# Mutational analysis of a minibinder against a helix-turn-helix DNA binding domain protein

The target was a helix-turn-helix DNA binding domain protein.

Target sequence: MLRWQQQDDRIGADEMTTPTMEVAQMARGKQITLGGVRRTIPAIDVERYERMVEQIEALYSGPEHTHERAAAVEQVGLYLVDDVDAEAVGAAMREAREAYEATKAATRAYVLMAIEDDASEAGLASALGIDRLTVRKYRGKQDRR

Starting minibinder sequence: MLTEEEKEKKIRRILNRISFLIDFYYSIVRKEGMSPAIAAIFASNVLKPIARNLKEIKEIKKQ

Here is the predicted structure of the unmutated complex.
């Protein structure tokens, strides 16, 4: 039943496989993961990708920048496979900022309601994970200077 | 009229916007040390633009 073993008679397959594999990998470009999906950086762009990644890693060095570094490196790949443009990046930034501002507004409203119910400013700061000056600012109060 | 390739490219770009929103959520929650209650409110507000982006994908697939 295995009749199409038409006897792929590749000459020197083992010897040709090693150099052919490296050439084929270079011709295929560089395999990376973008958004959980394997993608190929075209061979012509691999040097540019690697150079920009090196720059990004220098800009966001250190363990405190791990998440920023990863996001920036991923953006380089997305750019080179034409999966982003300025409009898409700008829209994502605007949507993210609006979501964060809405969250801050909701937190302020919670403070205002809780203060009406005699919650302490210090207790609210602790429970909400914000400093007491922020709680006072939300109430419309400021410490003297 | 969009080809199937043009539809796929548009969809990938929208998926990247969704991924950006998710990364932003986790970055802010971690950096701010948000309490569970505030993080839940933030998740709700991040889910709104995600839902809009998913609806846009659905509309593209109908073309």
């Amino acid at each position: 039943m295995l009749r199409w073993q038409q006897q792929d008679d590749r000459i020197g397959a083992d010897e040709m496989t090693t150099p052919t594999m490296e050439v084929a990998q270079m011709a295929r470009g560089k395999q990376i993961t973008l958004g959980g999906v394997r993608r190929t950086i075209p061979a012509i762009d691999v040097e540019r990708y690697e150079r920009m990644v090196e720059q990004i890693e220098a800009l966001y060095s250190g363990p405190e920048h791990t998440h920023e570094r990863a996001a920036a490196v991923e953006q380089v790949g997305l750019y080179l496979v034409d999966d982003v443009d300025a409009e898409a990046v700008g829209a994502a930034m605007r949507e993210a900022r609006e979501a964060y501002e809405a969250t801050k507004a909701a937190t302020r409203a919670y403070v205002l309601m809780a203060i009406e119910d005699d919650a302490s400013e210090a207790g609210l700061a602790s429970a909400l994970g914000i400093d007491r000056l922020t709680v006072r600012k939300y109430r419309g109060k400021q410490d003297r200077r | 009229m969009l080809t199937e390739e043009e539809k796929e490219k548009k969809i990938r770009r929208i998926l990247n916007r969704i991924s950006f929103l998710i990364d932003f959520y986790y970055s802010i929650v971690r950096k701010e040390g948000m309490s569970p209650a505030i993080a839940a409110i933030f998740a709700s507000n991040v889910l709104k633009p995600i839902a809009r982006n998913l609806k846009e994908i659905k509309e593209i697939k109908k073309q």

All structures and binding outcomes described here were computational predictions, and none was measured experimentally.

## F42→I

In the starting design, F42 on binder helix 2 rested against target A99, Y100 and T103. F42→I was predicted to strongly disfavor complex formation and was discarded. No reliable bound arrangement emerged, so the new contacts could not be assigned. Isoleucine branches close to the backbone, and that shape may have fitted poorly between the binder and target helices.

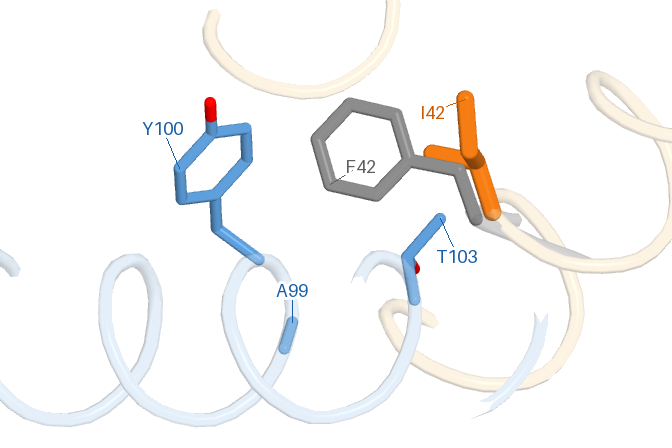
Binder mutation F42→I is shown with the old side chain in gray, the new one in orange and target residues A99, Y100 and T103 in blue. In every panel, a dashed line is a polar contact in that particular model; only those that persist from model to model count as bonds in the text.

## L21→R/F24→L

Both positions lay on binder helix 1, with L21 contacting target E95 and A96, and F24 contacting target A96 and Y100. Where L21→R/F24→L was made, predicted affinity fell sharply, and the starting design was retained. The variant could not be placed on the target with confidence. Adding a charge and removing an aromatic ring may each have disrupted this largely nonpolar patch.

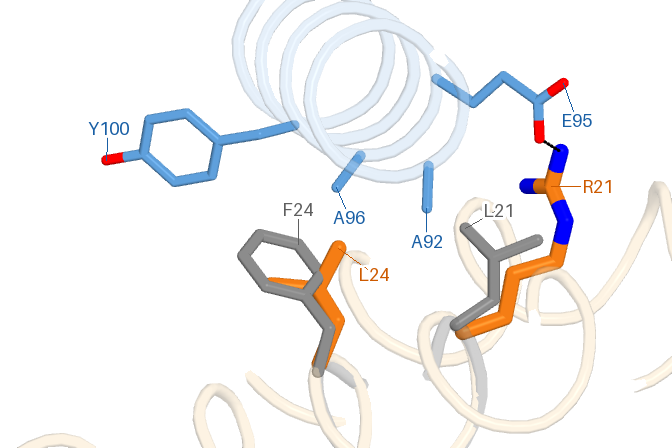
Binder mutations L21→R/F24→L are shown with target A92, E95, A96 and Y100.

## R30→P

R30, late in binder helix 1, lay against target H67. R30→P was a probable impairment to modelled binding and was not kept. The position of the bound variant was uncertain. Proline lacks the backbone amide hydrogen that a helix relies on, so it may have distorted this segment as well as removing the arginine contact.

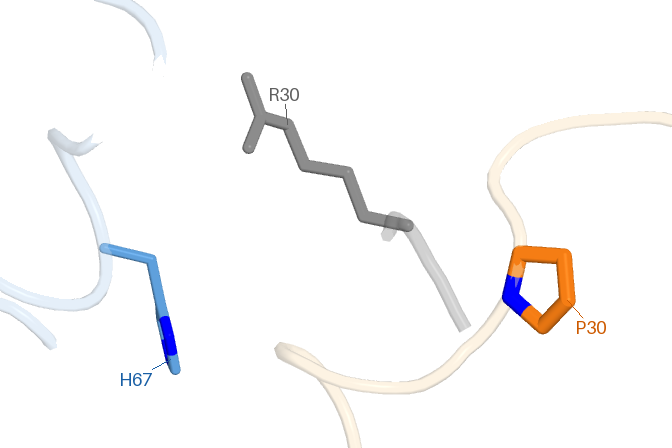
Binder mutation R30→P is shown beside target H67.

## R17→N/E32→K

On binder helix 1, R17 touched target A88 and A92, while E32 formed a hydrogen bond with target Y100. Variant R17→N/E32→K behaved as a compromised binder in the predictions and was dropped. It gave no dependable model of the complex. Asparagine may have been too short to cover the alanines, and lysine cannot accept a hydrogen bond as glutamate does, but the two effects were not separated.

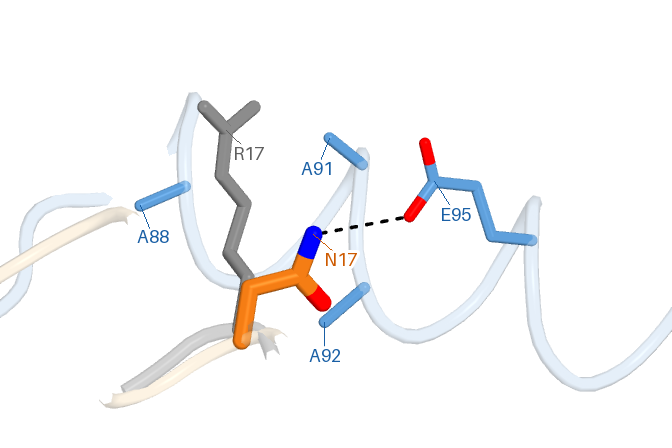
Binder mutation R17→N is shown with target A88, A91, A92 and E95.

## I28→W/S35→F

I28 on binder helix 1 abutted target Y100, and S35 in the binder's connecting loop met target L128. For the I28→W/S35→F variant, the interface was predicted to bind far worse, and the pair was rejected. No binding geometry could be trusted. Either large aromatic side chain may have crowded a site that had accommodated a smaller residue.

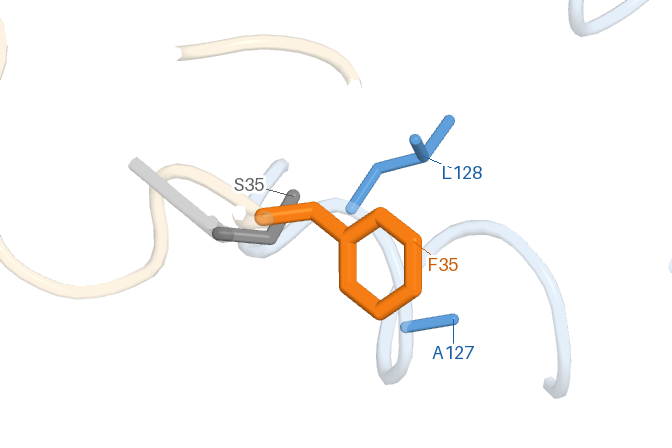
Binder mutation S35→F is shown near target A127 and L128.

## D23→H/V46→E

D23 on binder helix 1 sat near the similarly charged target E74, and V46 on helix 2 only grazed target A99. D23→H/V46→E was expected to leave the binder holding the target much less tightly, so the starting design remained the best so far. The new contacts were unresolved. Any relief of repulsion at position 23 may have been outweighed by placing a carboxylate in the nonpolar surroundings of position 46.

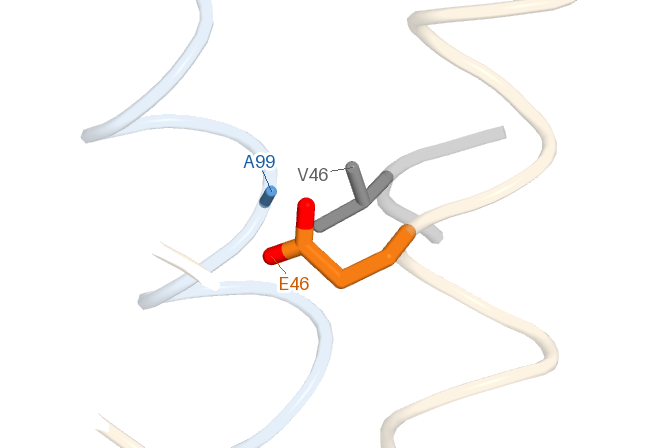
Binder mutation V46→E is shown beside target A99.

## S27→I

S27 on binder helix 1 made no persistent contact with the target. According to the predictions, S27→I likely favored complex formation, and it was carried forward in the best design so far. I27 settled against target H67 and E68. The larger nonpolar side chain probably bridged a gap that serine could not, reaching the histidine ring and the aliphatic part of the glutamate.

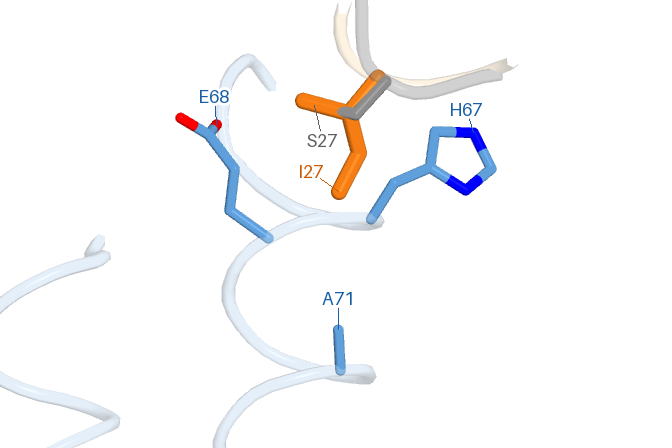
Binder mutation S27→I is shown with target H67, E68 and A71.

## A43→G

A43 on binder helix 2 did not consistently touch the target. Where A43→G was made, computed affinity fell below that of the S27→I design, and alanine was retained. G43 likewise made no lasting contact, but binder M34 lost its packing against target Y100. Glycine favors helices much less than alanine does, so added flexibility may have unsettled the nearby loop.

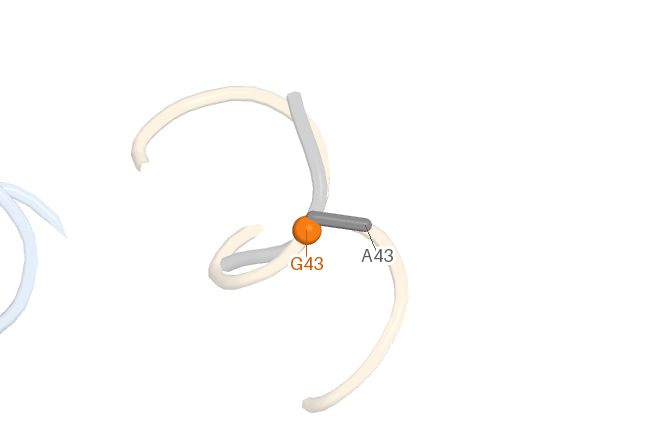
Binder mutation A43→G is shown with no target residue close enough to be drawn.

## K31→D

K31, near the end of binder helix 1, formed a salt bridge with target E68. K31→D registered as a large probable impairment in the calculations and was discarded. D31 placed a negative charge beside that glutamate. Binder R30 gained a salt bridge to target E68 but lost its hydrogen bond and packing with target H67, and binder R17 lost contact with target A88. Turning attraction into repulsion probably cost more than the new pairing recovered.

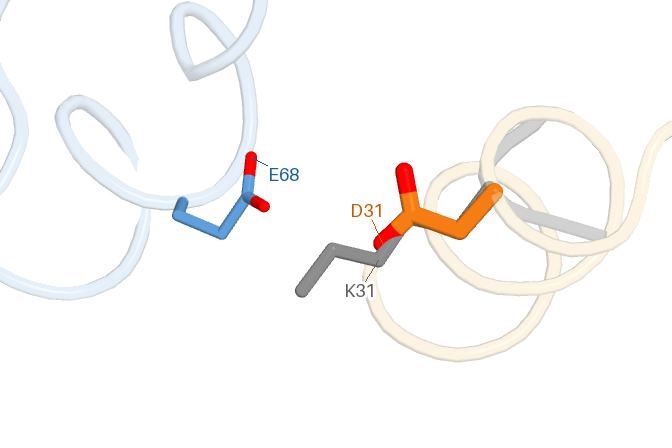
Binder mutation K31→D is shown beside target E68.

## R12→L

R12 on binder helix 1 formed a salt bridge with target D83, although it also lay near the positively charged target R39. Variant R12→L behaved as a severely compromised binder in the model and was not adopted. L12 had no stable target partner, and binder R13 no longer packed against target D83. The salt bridge was apparently worth more than relief from the neighboring positive charge.

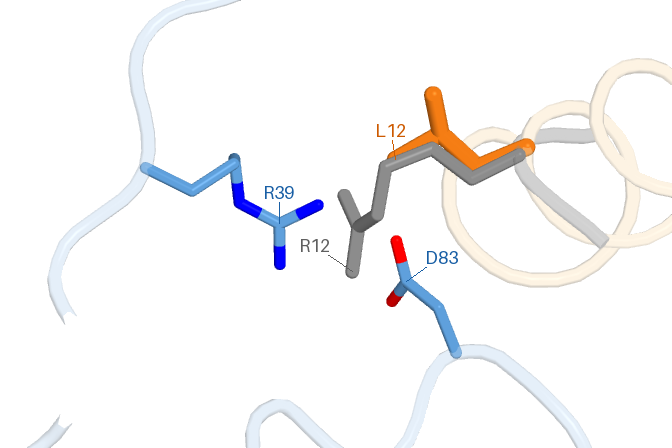
Binder mutation R12→L is shown with target R39 and D83.

## R12→H/D23→S

This variant altered two residues of binder helix 1 that lay near like charges: R12, which paired with target D83 beside target R39, and D23, near target E74. For R12→H/D23→S, the interface was computed to bind worse, and neither mutation was kept. H12 only brushed target R39 and D83, S23 made no sustained contact, and binder R17 lost its contact with target A88. Histidine, shorter and mostly neutral, probably could not replace the salt bridge, although the serine's contribution was unknown.

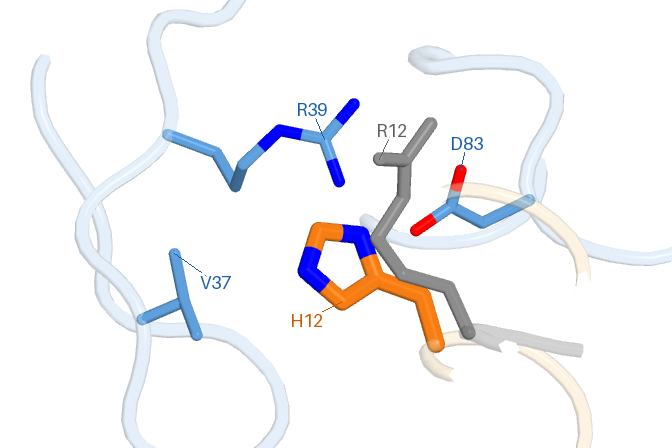
Binder mutation R12→H is shown with target V37, R39 and D83.

## F42→L

In the best design so far, F42 on binder helix 2 still contacted target A99, Y100 and T103. F42→L was predicted to leave the binder holding the target more tightly, and it was carried forward with S27→I. L42 kept the contacts with target A99 and T103 but not Y100, so an aromatic ring appeared dispensable. Leucine branches farther from the backbone than isoleucine and suits helices better, which may explain their opposite outcomes. The contacts alone did not explain its advantage over phenylalanine.

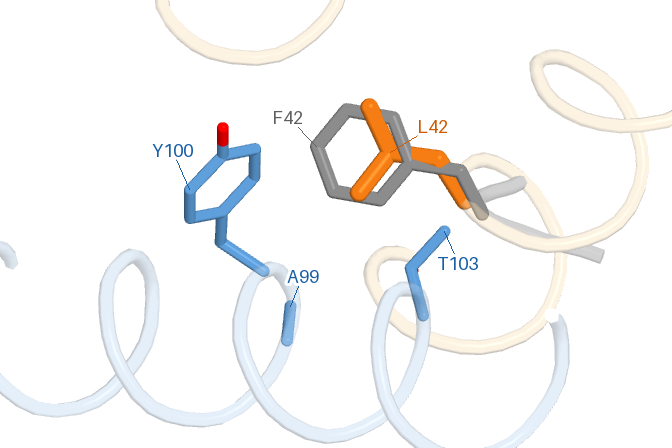
Binder mutation F42→L is shown with target A99, Y100 and T103.

## D23→E/E32→K

On binder helix 1, D23 now lay against target A71 and near target E74, while E32 both packed against and hydrogen-bonded to target Y100. D23→E/E32→K was predicted to disfavor complex formation greatly and was rejected. E23 had no consistent target contact, and K32 merely skimmed the tyrosine. Both variants containing E32→K fared poorly, suggesting that the glutamate's hydrogen bond mattered, although neither isolated that mutation.

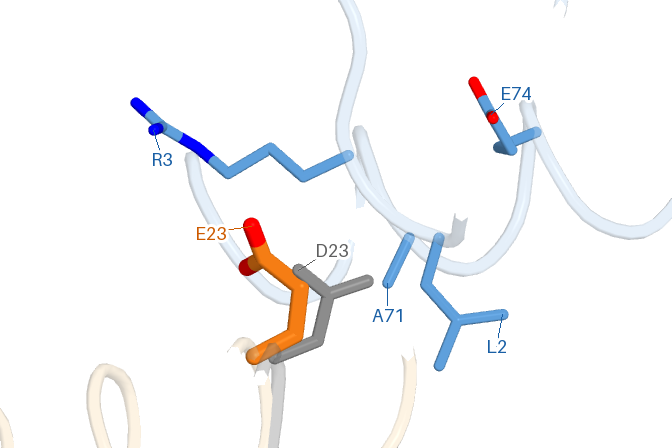
Binder mutation D23→E is shown with target L2, R3, A71 and E74.

## R17→K/Y25→F

R17 on binder helix 1 rested on target A88 and A92, whereas Y25 on the same helix had no regular target partner. Where R17→K/Y25→F was made, predicted affinity climbed, and both mutations joined the best design so far. K17 touched the same alanines, and F25 remained without a steady contact, so the contacts did not explain the gain. Lysine preserved a long aliphatic stem, and phenylalanine may have altered packing within the binder, but neither could be credited individually.

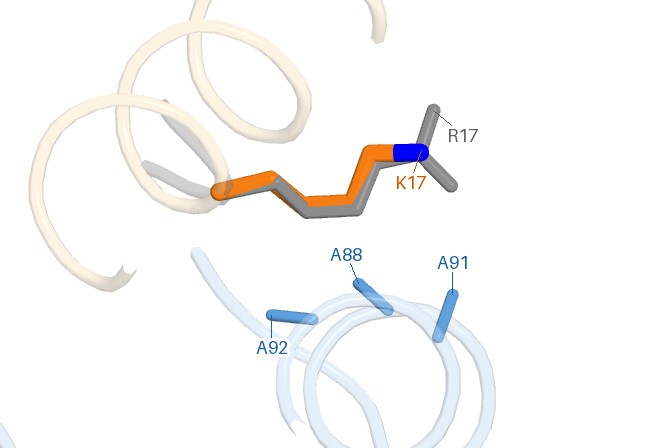
Binder mutation R17→K is shown with target A88, A91 and A92.

## N45→I/N53→Y

On binder helix 2, N45 touched target A99 and hydrogen-bonded to target T103, while N53 hydrogen-bonded to target E95. N45→I/N53→Y amounted to a major predicted impairment and was dropped. I45 packed against target A99, A102 and T103, and Y53 made only glancing contact with target A91 and E95. The added nonpolar contact probably did not compensate for the lost hydrogen bonds.

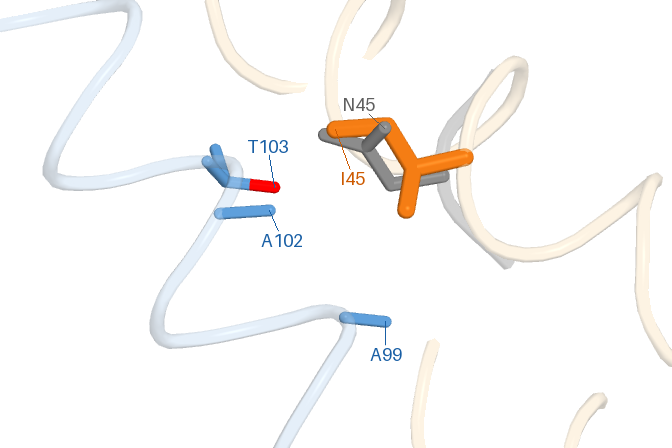
Binder mutation N45→I is shown with target A99, A102 and T103.

## I22→K/A37→Q

Neither I22 on binder helix 1 nor A37 on helix 2 engaged the target persistently. Variant I22→K/A37→Q behaved in the predictions as roughly equivalent to the best design so far and was not carried forward. The new residues also lacked stable contacts, although binder D23 again came near the like charge of target E74. Both positions probably tolerated polar side chains because they lay outside the main binding surface.

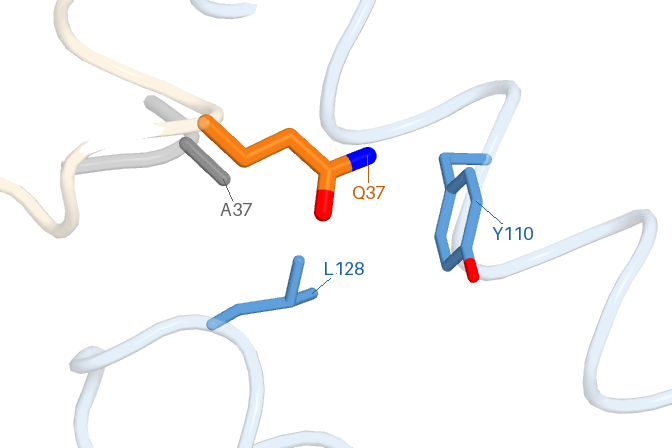
Binder mutation A37→Q is shown with target Y110 and L128.

## S19→Y/N45→L

S19 on binder helix 1 had no lasting target contact, while N45 on helix 2 met target A99 and hydrogen-bonded to target T103. For the S19→Y/N45→L variant, the modelled interface bound far worse, and the pair was discarded. No convincing bound structure was obtained. Like isoleucine, leucine could not supply the side-chain hydrogen bond at position 45, though crowding by the new tyrosine was also a possible cause.

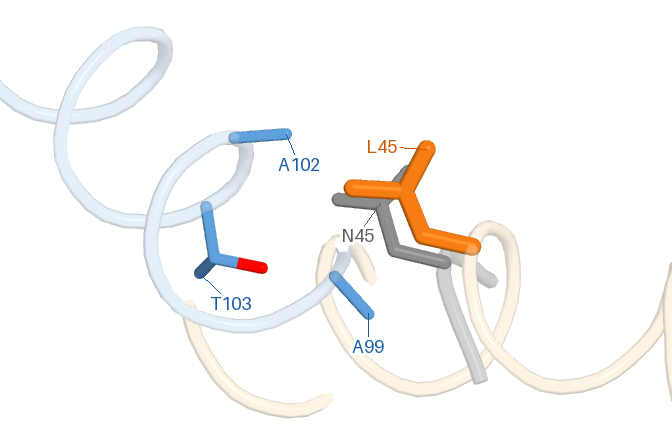
Binder mutation N45→L is shown with target A99, A102 and T103.

## K31→D in the updated background

K31 on binder helix 1 still formed its salt bridge with target E68 after F42→L and R17→K/Y25→F had been incorporated. K31→D was predicted to leave this binder holding the target much less tightly, and lysine was retained. This time the variant could not be positioned reliably. Repulsion from the target glutamate was a plausible cause in both backgrounds.

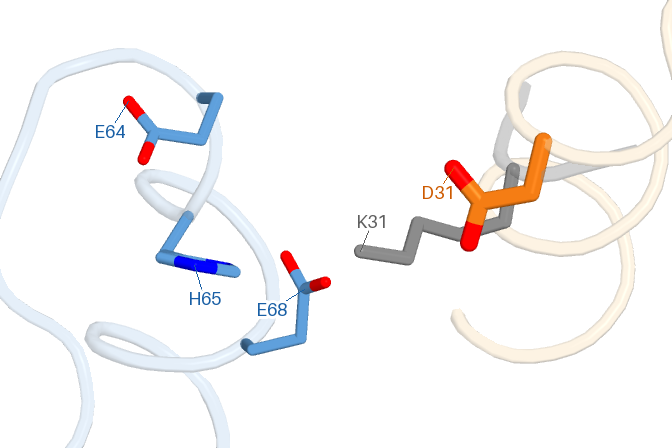
Binder mutation K31→D is shown with target E64, H65 and E68.

## R17→K/Y25→F/S27→I/F42→L

The best design overall combined R17→K/Y25→F/S27→I/F42→L. It was predicted to bind far better than the starting design, and its interface was modelled with confidence.

Final sequence: MLTEEEKEKKIRRILNKISFLIDFFYIIVRKEGMSPAIAAILASNVLKPIARNLKEIKEIKKQ

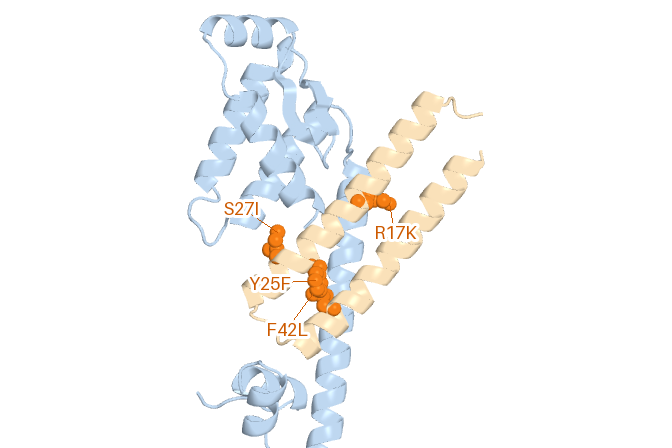
The whole final complex is shown with the target in pale blue, the binder in pale orange and the side chains that differ from the start as orange spheres.

## Features favored by the predictions

The predictions favored a nonpolar binder face along the target's alanine-rich helical stretch from A88 to T107. Binder F20, L21, F24 and I28 supplied it from helix 1, and I38, I41 and L42 from helix 2, although F20, I38 and I41 were never varied. Shape appeared to matter at binder position 42, where leucine was preferred to phenylalanine and isoleucine was strongly disfavored. At binder position 27, isoleucine extended the packing to target H67 and E68. Lysine at binder position 17 and phenylalanine at 25 were supported only as a pair.

Around this face, the predictions favored positive side chains opposite acidic target residues, most clearly binder R12 against target D83 and binder K31 against target E68. Binder K9 and R13, also never varied, formed further salt bridges to the target's acidic loop. Hydrogen-bonding side chains appeared useful at binder E32, N45 and N53, facing target Y100, T103 and E95 respectively, though that evidence came from paired mutations.

The predictions argued against removing the charge at binder position 12, reversing it at 31, and placing proline at 30 or glycine at 43 within the helices. Less certainly, they also disfavored bulky aromatic residues at binder positions 28 and 35 and new charges at 21 and 46.